Student: The target is a FAD-dependent sensor of blue light from Flavobacteriaceae.

Target sequence: MKPLHTICYISNAKPELSNREIEEVFEVTSHNNNEFDVSGILLYNMGHFFQVIEGEEEHIIDLYENKIKVDPRHEEIFEVYNKATTKPVFLEYDSKFNIVKTEEDLQKIKDYLYNVKTSTSDKLTRLLRPFVLFKDVK

Starting minibinder: MTKEELIKEIIYKLFYEAVRDVREAYRENRKGNPSTFFKFKRKVEKVLEQMTEEELKKILEKL

Predicted complex (target, then binder):
């Protein structure tokens, strides 16, 4: 079995992105990641993207290095986690990539992560905690 | 609790552990600029400052 890989980052979205452009980022990201068996989450709040991607190592690294890091719609990427893993966090959630738009979406992810009970899932839970203010803030 | 005290408590509960994890990740990897996370924290602070005490109390109750 090929090794799995998980990357988590936060970035600064370009301030000129409209709400429509953010929605397009969500739709294109969700479609592409699900087509290529990338699991994880993407959320946008207060001018910042927070994303976790997880899947086969070669694909995850290529996606991150060649598409995410060079995307002009954000800048100042900070990698919080970038490691190979044998215990994937998101594959059992529903085996797909999830856009987190609402407090309800976020709570479902937090509830799931609480039950995974690994060091990685605990770290993600702590990093997601500040996003409780997610509902409809510009 | 005053509004200022509510905001401080909310920020503490939301960010204390995340800040620790961010600093550790930077020390381990030196990849990227951790100021991105602290800019996010500052924006959360600004949002809380615009809320009413009742809204802040509801947030704190969930933490």
């Amino acid at each position: 079995m090929k090794p799995l890989h998980t990357i988590c980052y936060i970035s600064n979205a370009k301030p000129e992105l409209s709400n429509r452009e953010i929605e397009e980022v969500f739709e294109v990201t969700s479609h592409n990641n699900n087509e290529f068996d990338v699991s994880g989450i993407l959320l946008y709040n207060m001018g910042h993207f927070f994303q976790v991607i997880e899947g086969e190592e070669e694909h995850i690294i290529d996606l991150y290095e060649n598409k995410i890091k060079v995307d002009p719609r954000h800048e100042e990427i900070f990698e919080v986690y970038n490691k190979a893993t044998t215990k994937p966090v998101f594959l059992e959630y529903d085996s797909k990539f999830n856009i987190v738009k609402t407090e309800e979406d976020l709570q479902k992810i937090k509830d799931y992560l609480y039950n995974v009970k690994t060091s990685t899932s605990d770290k993600l839970t702590r990093l997601l905690r500040p996003f409780v203010l997610f509902k409809d803030v510009k | 609790m005053t509004k200022e005290e509510l905001i401080k408590e909310i920020i503490y509960k939301l960010f204390y552990e995340a800040v620790r994890d961010v600093r550790e990740a930077y020390r381990e990897n030196r990849k990227g600029n951790p100021s991105t996370f602290f800019k996010f924290k500052r924006k959360v602070e600004k949002v809380l400052e615009q809320m009413t005490e009742e809204e802040l109390k509801k947030i704190l109750e969930k933490l």

Tutor: All structures and outcomes here are computed predictions, not measurements.

Student: What does Ala18Trp do in the binder's first helix?

Tutor: It is predicted to impair binding. Alanine rests against the target's Leu127; tryptophan also reaches Ile10 and Pro130. However, the binder's second helix loses contacts with target Ile10, Met46 and His48, suggesting that the bulky ring displaces it.

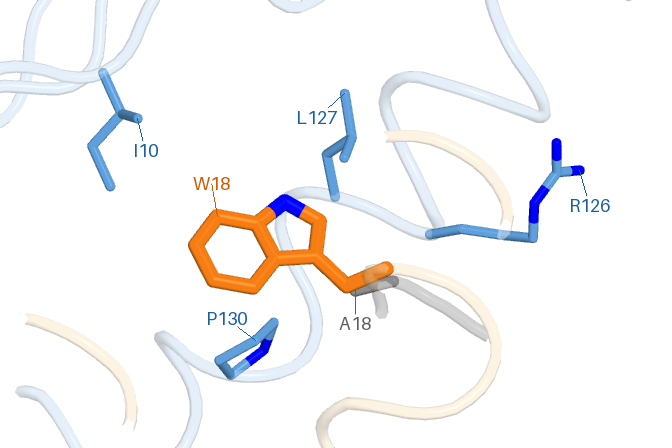
Ala18Trp near target Ile10, Leu127 and Pro130, with the old side chain gray, the new one orange and target residues blue. The close-ups each come from a single predicted structure, whose polar contacts are dashed; the text goes by what most predictions agree on, which may be fewer bonds.

Student: And Val44Thr/Ile59Lys, in the second and third helices?

Tutor: This mutant comes out ahead in the prediction and becomes the best design so far. Valine lies against target Met46, which the more polar threonine only grazes, and neither residue at binder position 59 makes a steady contact. The contacts don't explain the gain.

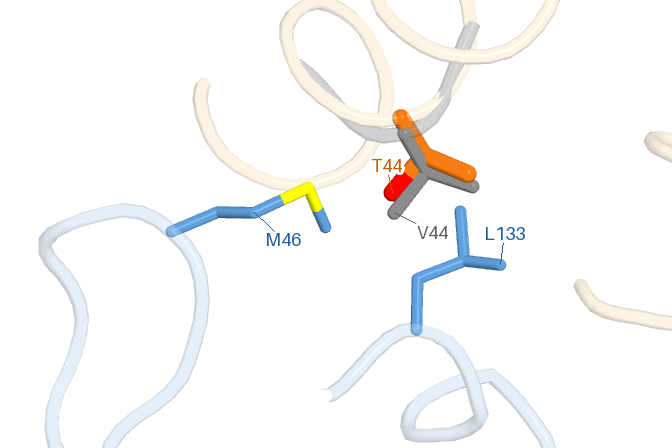
Val44Thr beside target Met46 and Leu133.

Student: Building on that, what about Lys39Arg/Phe40Ile in the second helix?

Tutor: The prediction hardly changes, so neither is kept. Arginine preserves the salt bridge to target Glu76 and adds contact with His48. Isoleucine retains target His48 and Phe131 but loses the ring's contacts with Ile10, Asn45, Met46 and Pro130.

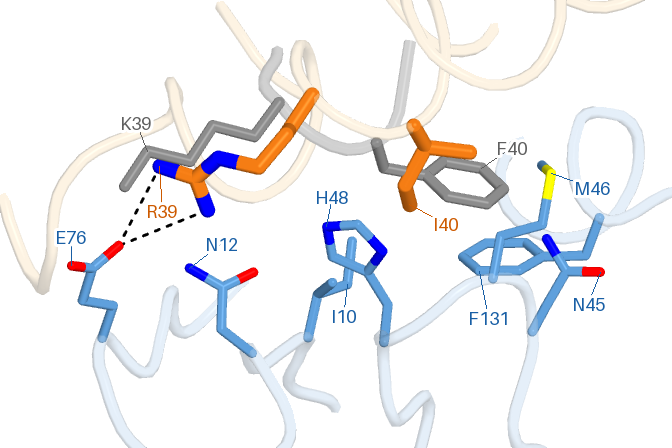
Lys39Arg/Phe40Ile among target His48, Glu76 and Phe131.

Student: How does Thr36Pro fare, near that helix's start?

Tutor: The modelled interface improves, and proline is carried forward. It gives up threonine's hydrogen bond to the target's Glu76 backbone, but nestles against Asn12 and Glu76 as well as Ile10 and Ser11, with its backbone hydrogen-bonded to His48. Proline's rigidity often suits a helix's first turn, which may help.

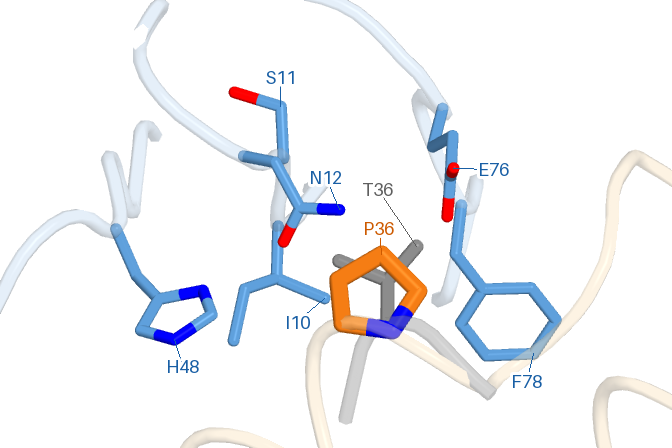
Thr36Pro beside target Ile10, Asn12, His48 and Glu76.

Student: What about Val22Thr/Lys43Ser/Val47Ser, across the first two helices?

Tutor: It is far inferior by the score. Threonine still touches target Phe78, but binder Ser43 loses lysine's hydrogen bonds to target Met46 and His48, and binder Ser47 loses valine's contact with target Phe134. The serines may be too short, though no edit is isolated.

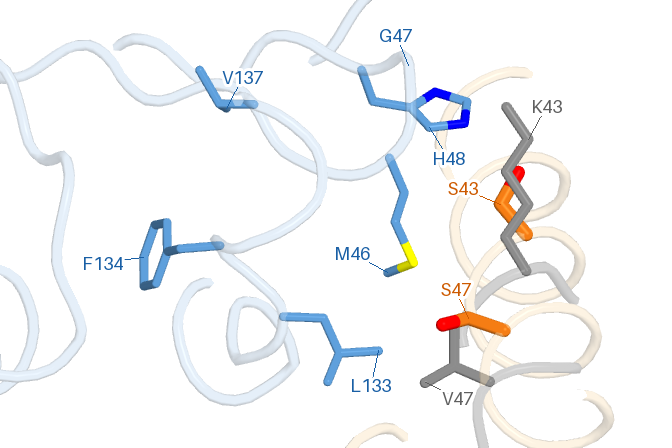
Lys43Ser/Val47Ser near target Met46, His48 and Phe134.

Student: And Asn33Ser/Phe40Tyr, in the loop and second helix?

Tutor: The prediction is about level, and both are set aside. Either loop residue merely brushes target Phe78. Tyrosine keeps the ring's packing and adds hydrogen bonds to target Asn45 and the backbones of Pro130 and Val132, without evident benefit.

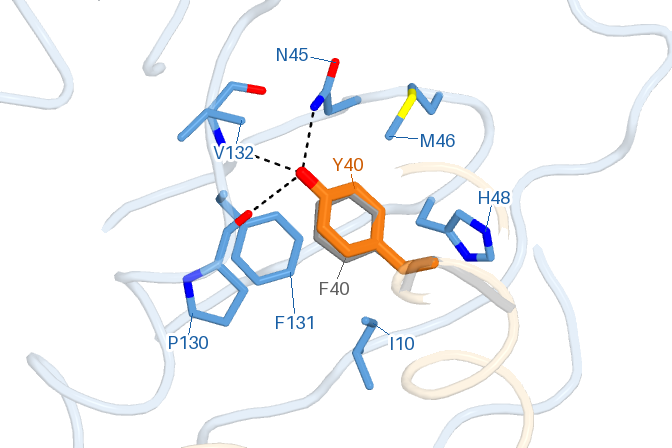
Phe40Tyr among target Asn45, Pro130 and Val132.

Student: What happens with Ala25Met in the first helix?

Tutor: The modelled interface deteriorates sharply. Both residues touch target Val80, but binder Tyr26 leaves target Phe78, binder Phe37 leaves target Ile10, and binder Lys43 loses its hydrogen bond to target His48. The longer side chain probably wedges the surfaces apart.

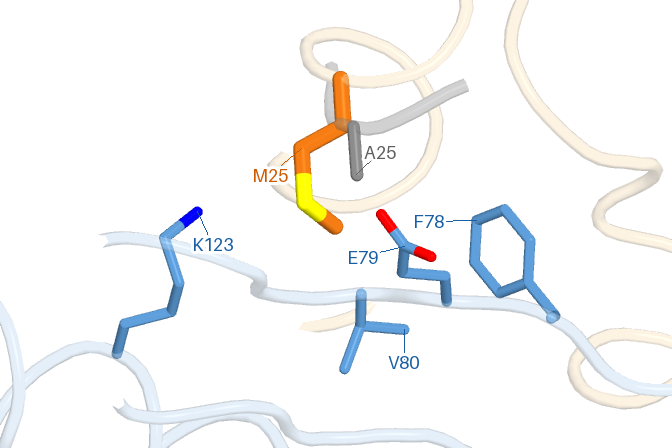
Ala25Met facing target Phe78 and Val80.

Student: And Leu14Trp, earlier in that helix?

Tutor: It comes out behind in the prediction. Leucine fits against target Arg129, Pro130 and Val132; tryptophan trades Arg129 for Phe134. Both are hydrophobic, so leucine's shape seems to matter.

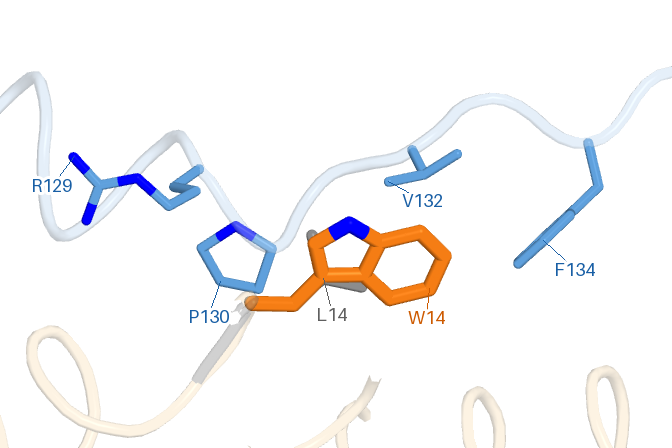
Leu14Trp near target Arg129, Pro130, Val132 and Phe134.

Student: What does Phe40Tyr do alone?

Tutor: It roughly ties by the score, so phenylalanine stays. Tyrosine adds hydrogen bonds to target Asn45 and the Pro130 backbone, while binder Leu14 loses touch with that proline. The new bonds may only repay the cost of removing water from the hydroxyl.

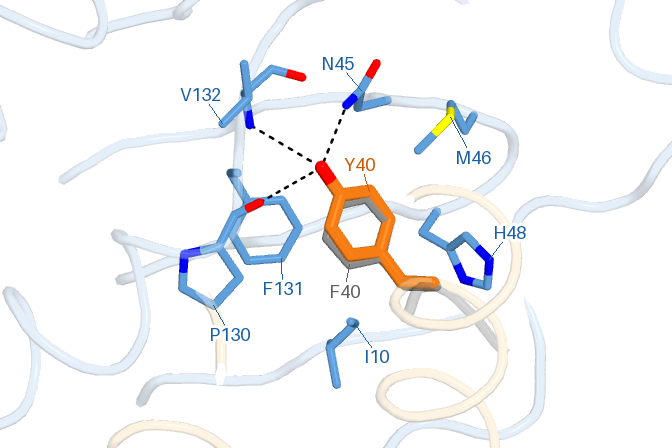
Phe40Tyr beside target Asn45, His48 and Pro130.

Student: How about Leu14Gln?

Tutor: It is predicted to impair binding severely. Glutamine hydrogen-bonds to the target's Pro130 backbone but forfeits leucine's packing against Arg129, Pro130 and Val132. A polar bond apparently cannot replace that hydrophobic fit.

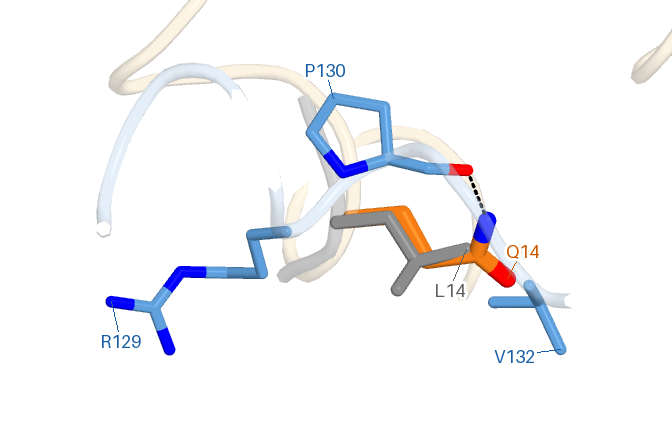
Leu14Gln facing target Arg129, Pro130 and Val132.

Student: And Lys43Arg, in the second helix?

Tutor: This mutant is inferior by the score. Arginine keeps the packing and backbone hydrogen bond at target Met46, but loses lysine's packing and hydrogen bond with His48. The charge is unchanged, so geometry is the likely cause.

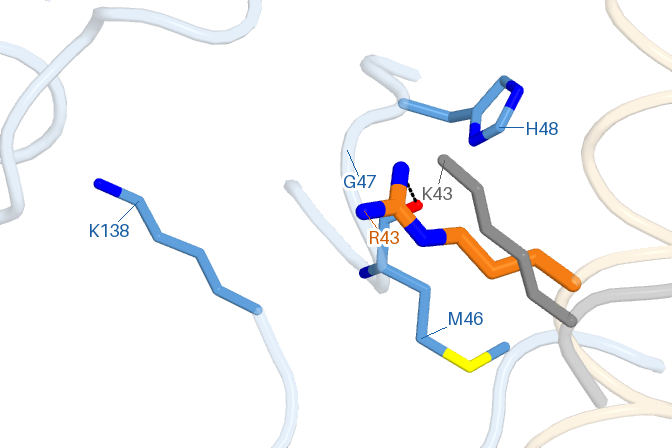
Lys43Arg beside target Met46 and His48.

Student: What comes of Pro36Glu?

Tutor: It falls far behind in the prediction. Glutamate gains a hydrogen bond to target Asn12 but loses proline's contacts with Ile10 and Ser11. It also puts negative charge near target Glu76, so repulsion may compound the lost packing.

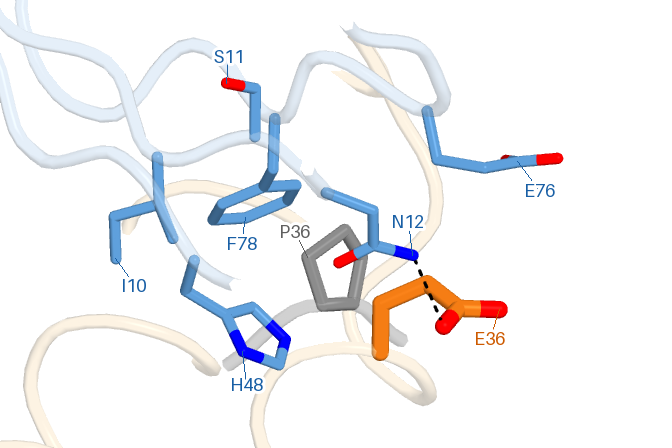
Pro36Glu among target Ile10, Ser11, Asn12 and Glu76.

Student: And Ala18Ile?

Tutor: The modelled interface deteriorates greatly. Isoleucine adds target Arg126 to alanine's contacts with Leu127 and Pro130, yet binder Phe37 leaves target Ile10, as it does with tryptophan here. This position appears to have room only for something small.

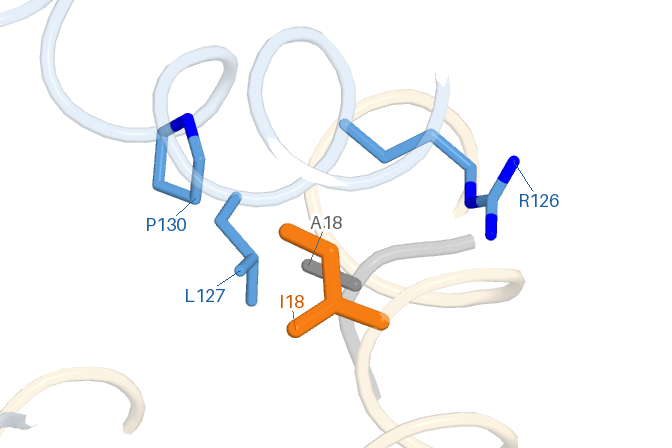
Ala18Ile against target Arg126, Leu127 and Pro130.

Student: What about Lys59Phe in the third helix?

Tutor: Predicted binding is essentially unchanged, and lysine stays. Phenylalanine settles onto target Val132 and Phe134, which lysine only skims, but the added hydrophobic contact brings no clear advantage.

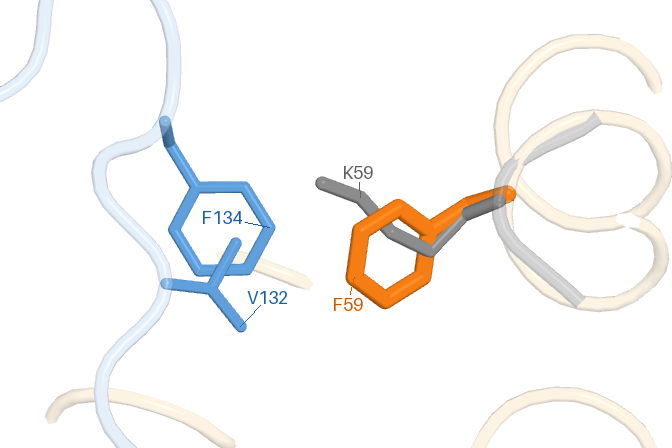
Lys59Phe near target Val132 and Phe134.

Student: How does Lys43Pro turn out?

Tutor: By the score, it is far inferior. Proline still touches target Met46 but loses lysine's hydrogen bond to that backbone and all contact with His48. This far into a helix, it may also bend the binder.

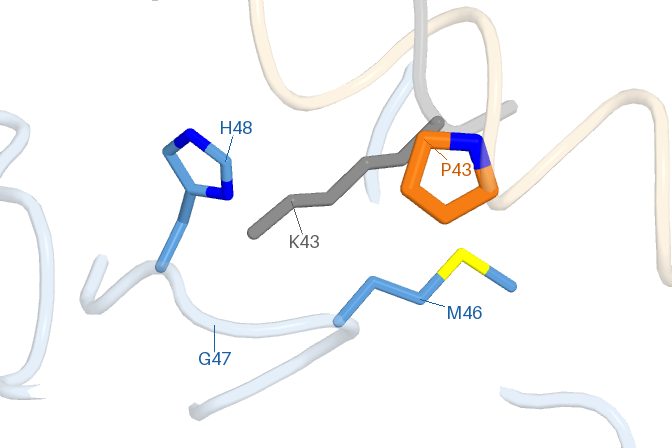
Lys43Pro beside target Met46, Gly47 and His48.

Student: And Phe15Glu/Lys59Tyr, in the first and third helices?

Tutor: The pair is predicted to impair binding greatly. Glutamate replaces a hydrophobic ring against target Pro130, and binder Ala18 loses target Leu127. Tyrosine reaches target Val132 and Phe134, as phenylalanine does harmlessly, so the charge against Pro130 is the likelier culprit, though it isn't tested alone.

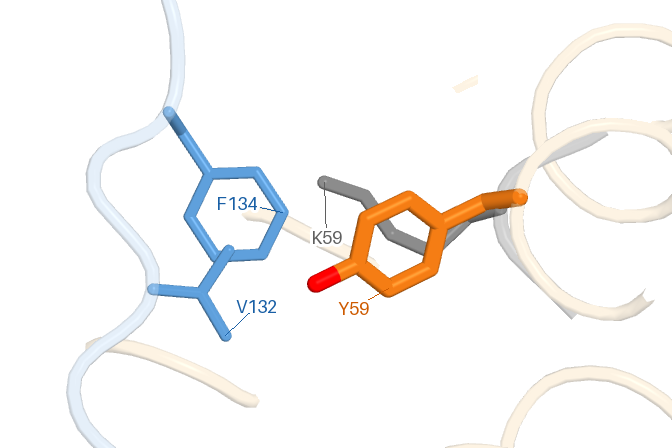
Lys59Tyr near target Val132 and Phe134.

Student: What about Leu14Phe/Glu17Arg/Phe37Tyr, across the first two helices?

Tutor: In the prediction it comes out far behind. Arginine turns a salt bridge with target Arg129 into a meeting of positive charges. Binder Phe14 swaps target Arg129 and Val132 for Leu133, while binder Tyr37 keeps target Ile10 and adds Leu127. Repulsion plausibly contributes, but the effects cannot be separated.

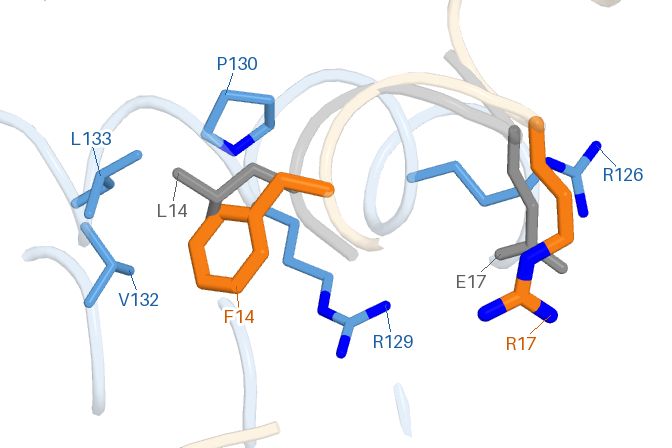
Leu14Phe/Glu17Arg facing target Arg126, Arg129, Pro130 and Leu133.

Student: And Asp21Val/Gly32Asn, in the first helix and loop?

Tutor: The modelled interface deteriorates. Valine touches target Lys123, Arg126 and Leu127 but loses aspartate's salt bridge to Arg126, and binder Glu17 switches its bridge from target Arg129 to Arg126. Asparagine gains contacts with target Phe78 and Glu79, which the disturbed charge pairing may outweigh.

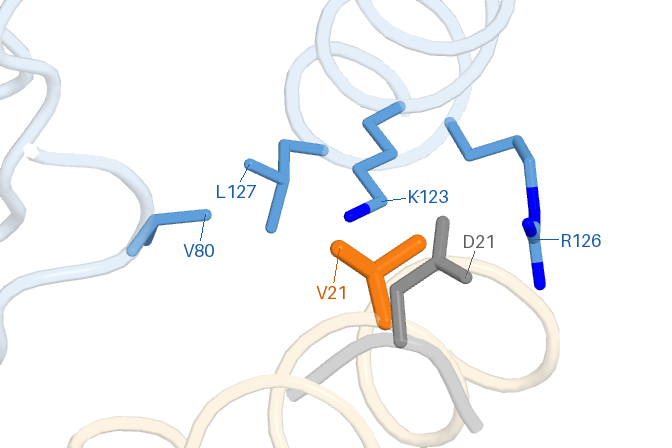
Asp21Val near target Lys123, Arg126 and Leu127.

Student: What does Gly32Gln/Asn33Ser/Lys39Asp do, in the loop and second helix?

Tutor: It is superior by the score to the best design so far, and is kept. Where glycine scarcely reaches the target, glutamine lies against Phe78 and Glu79 and hydrogen-bonds to the latter's backbone and side chain. Serine stays marginal, and aspartate drops the salt bridge to target Glu76, which now hydrogen-bonds to binder Ser35. The new contacts could explain the gain, but no edit earns sole credit.

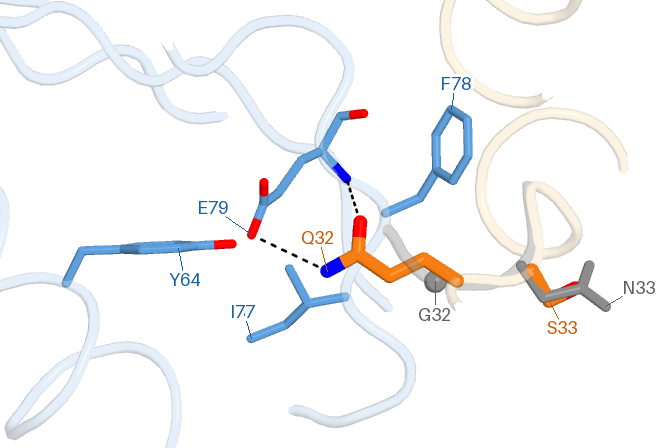
Gly32Gln/Asn33Ser beside target Ile77, Phe78 and Glu79.

Student: Which design is best overall?

Tutor: The one carrying Gly32Gln/Asn33Ser/Thr36Pro/Lys39Asp/Val44Thr/Ile59Lys. It comes out far ahead of the start in the prediction, with a confidently modelled interface.

Final sequence: MTKEELIKEIIYKLFYEAVRDVREAYRENRKQSPSPFFDFKRKTEKVLEQMTEEELKKKLEKL

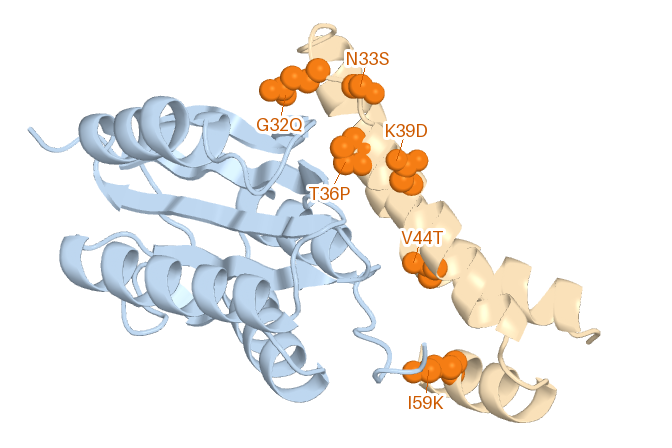
The final complex, with the target pale blue, the binder pale orange and side chains that differ from the start as orange spheres.

Student: So what does this target want from a binder?

Tutor: In the binder's first helix, the predictions favor hydrophobic Leu14, and probably Phe15, against target Pro130, with small alanines at 18 and 25. Acidic side chains at 17 and 21 appear to suit target Arg129 and Arg126, though that evidence comes from combined edits, as does the case for loop Gln32 against target Phe78 and Glu79.

In the second helix, they favor Pro36 against the target strand from Ile10 to Asn12, and Lys43 hydrogen-bonded to target Met46 and His48. Binder position 40 makes broad contact and accepts phenylalanine or tyrosine, or even isoleucine alongside Arg39.

They disfavor bulk at binder positions 18 and 25, glutamine or tryptophan at 14, glutamate at 36, and replacements for Lys43 that let go of target His48.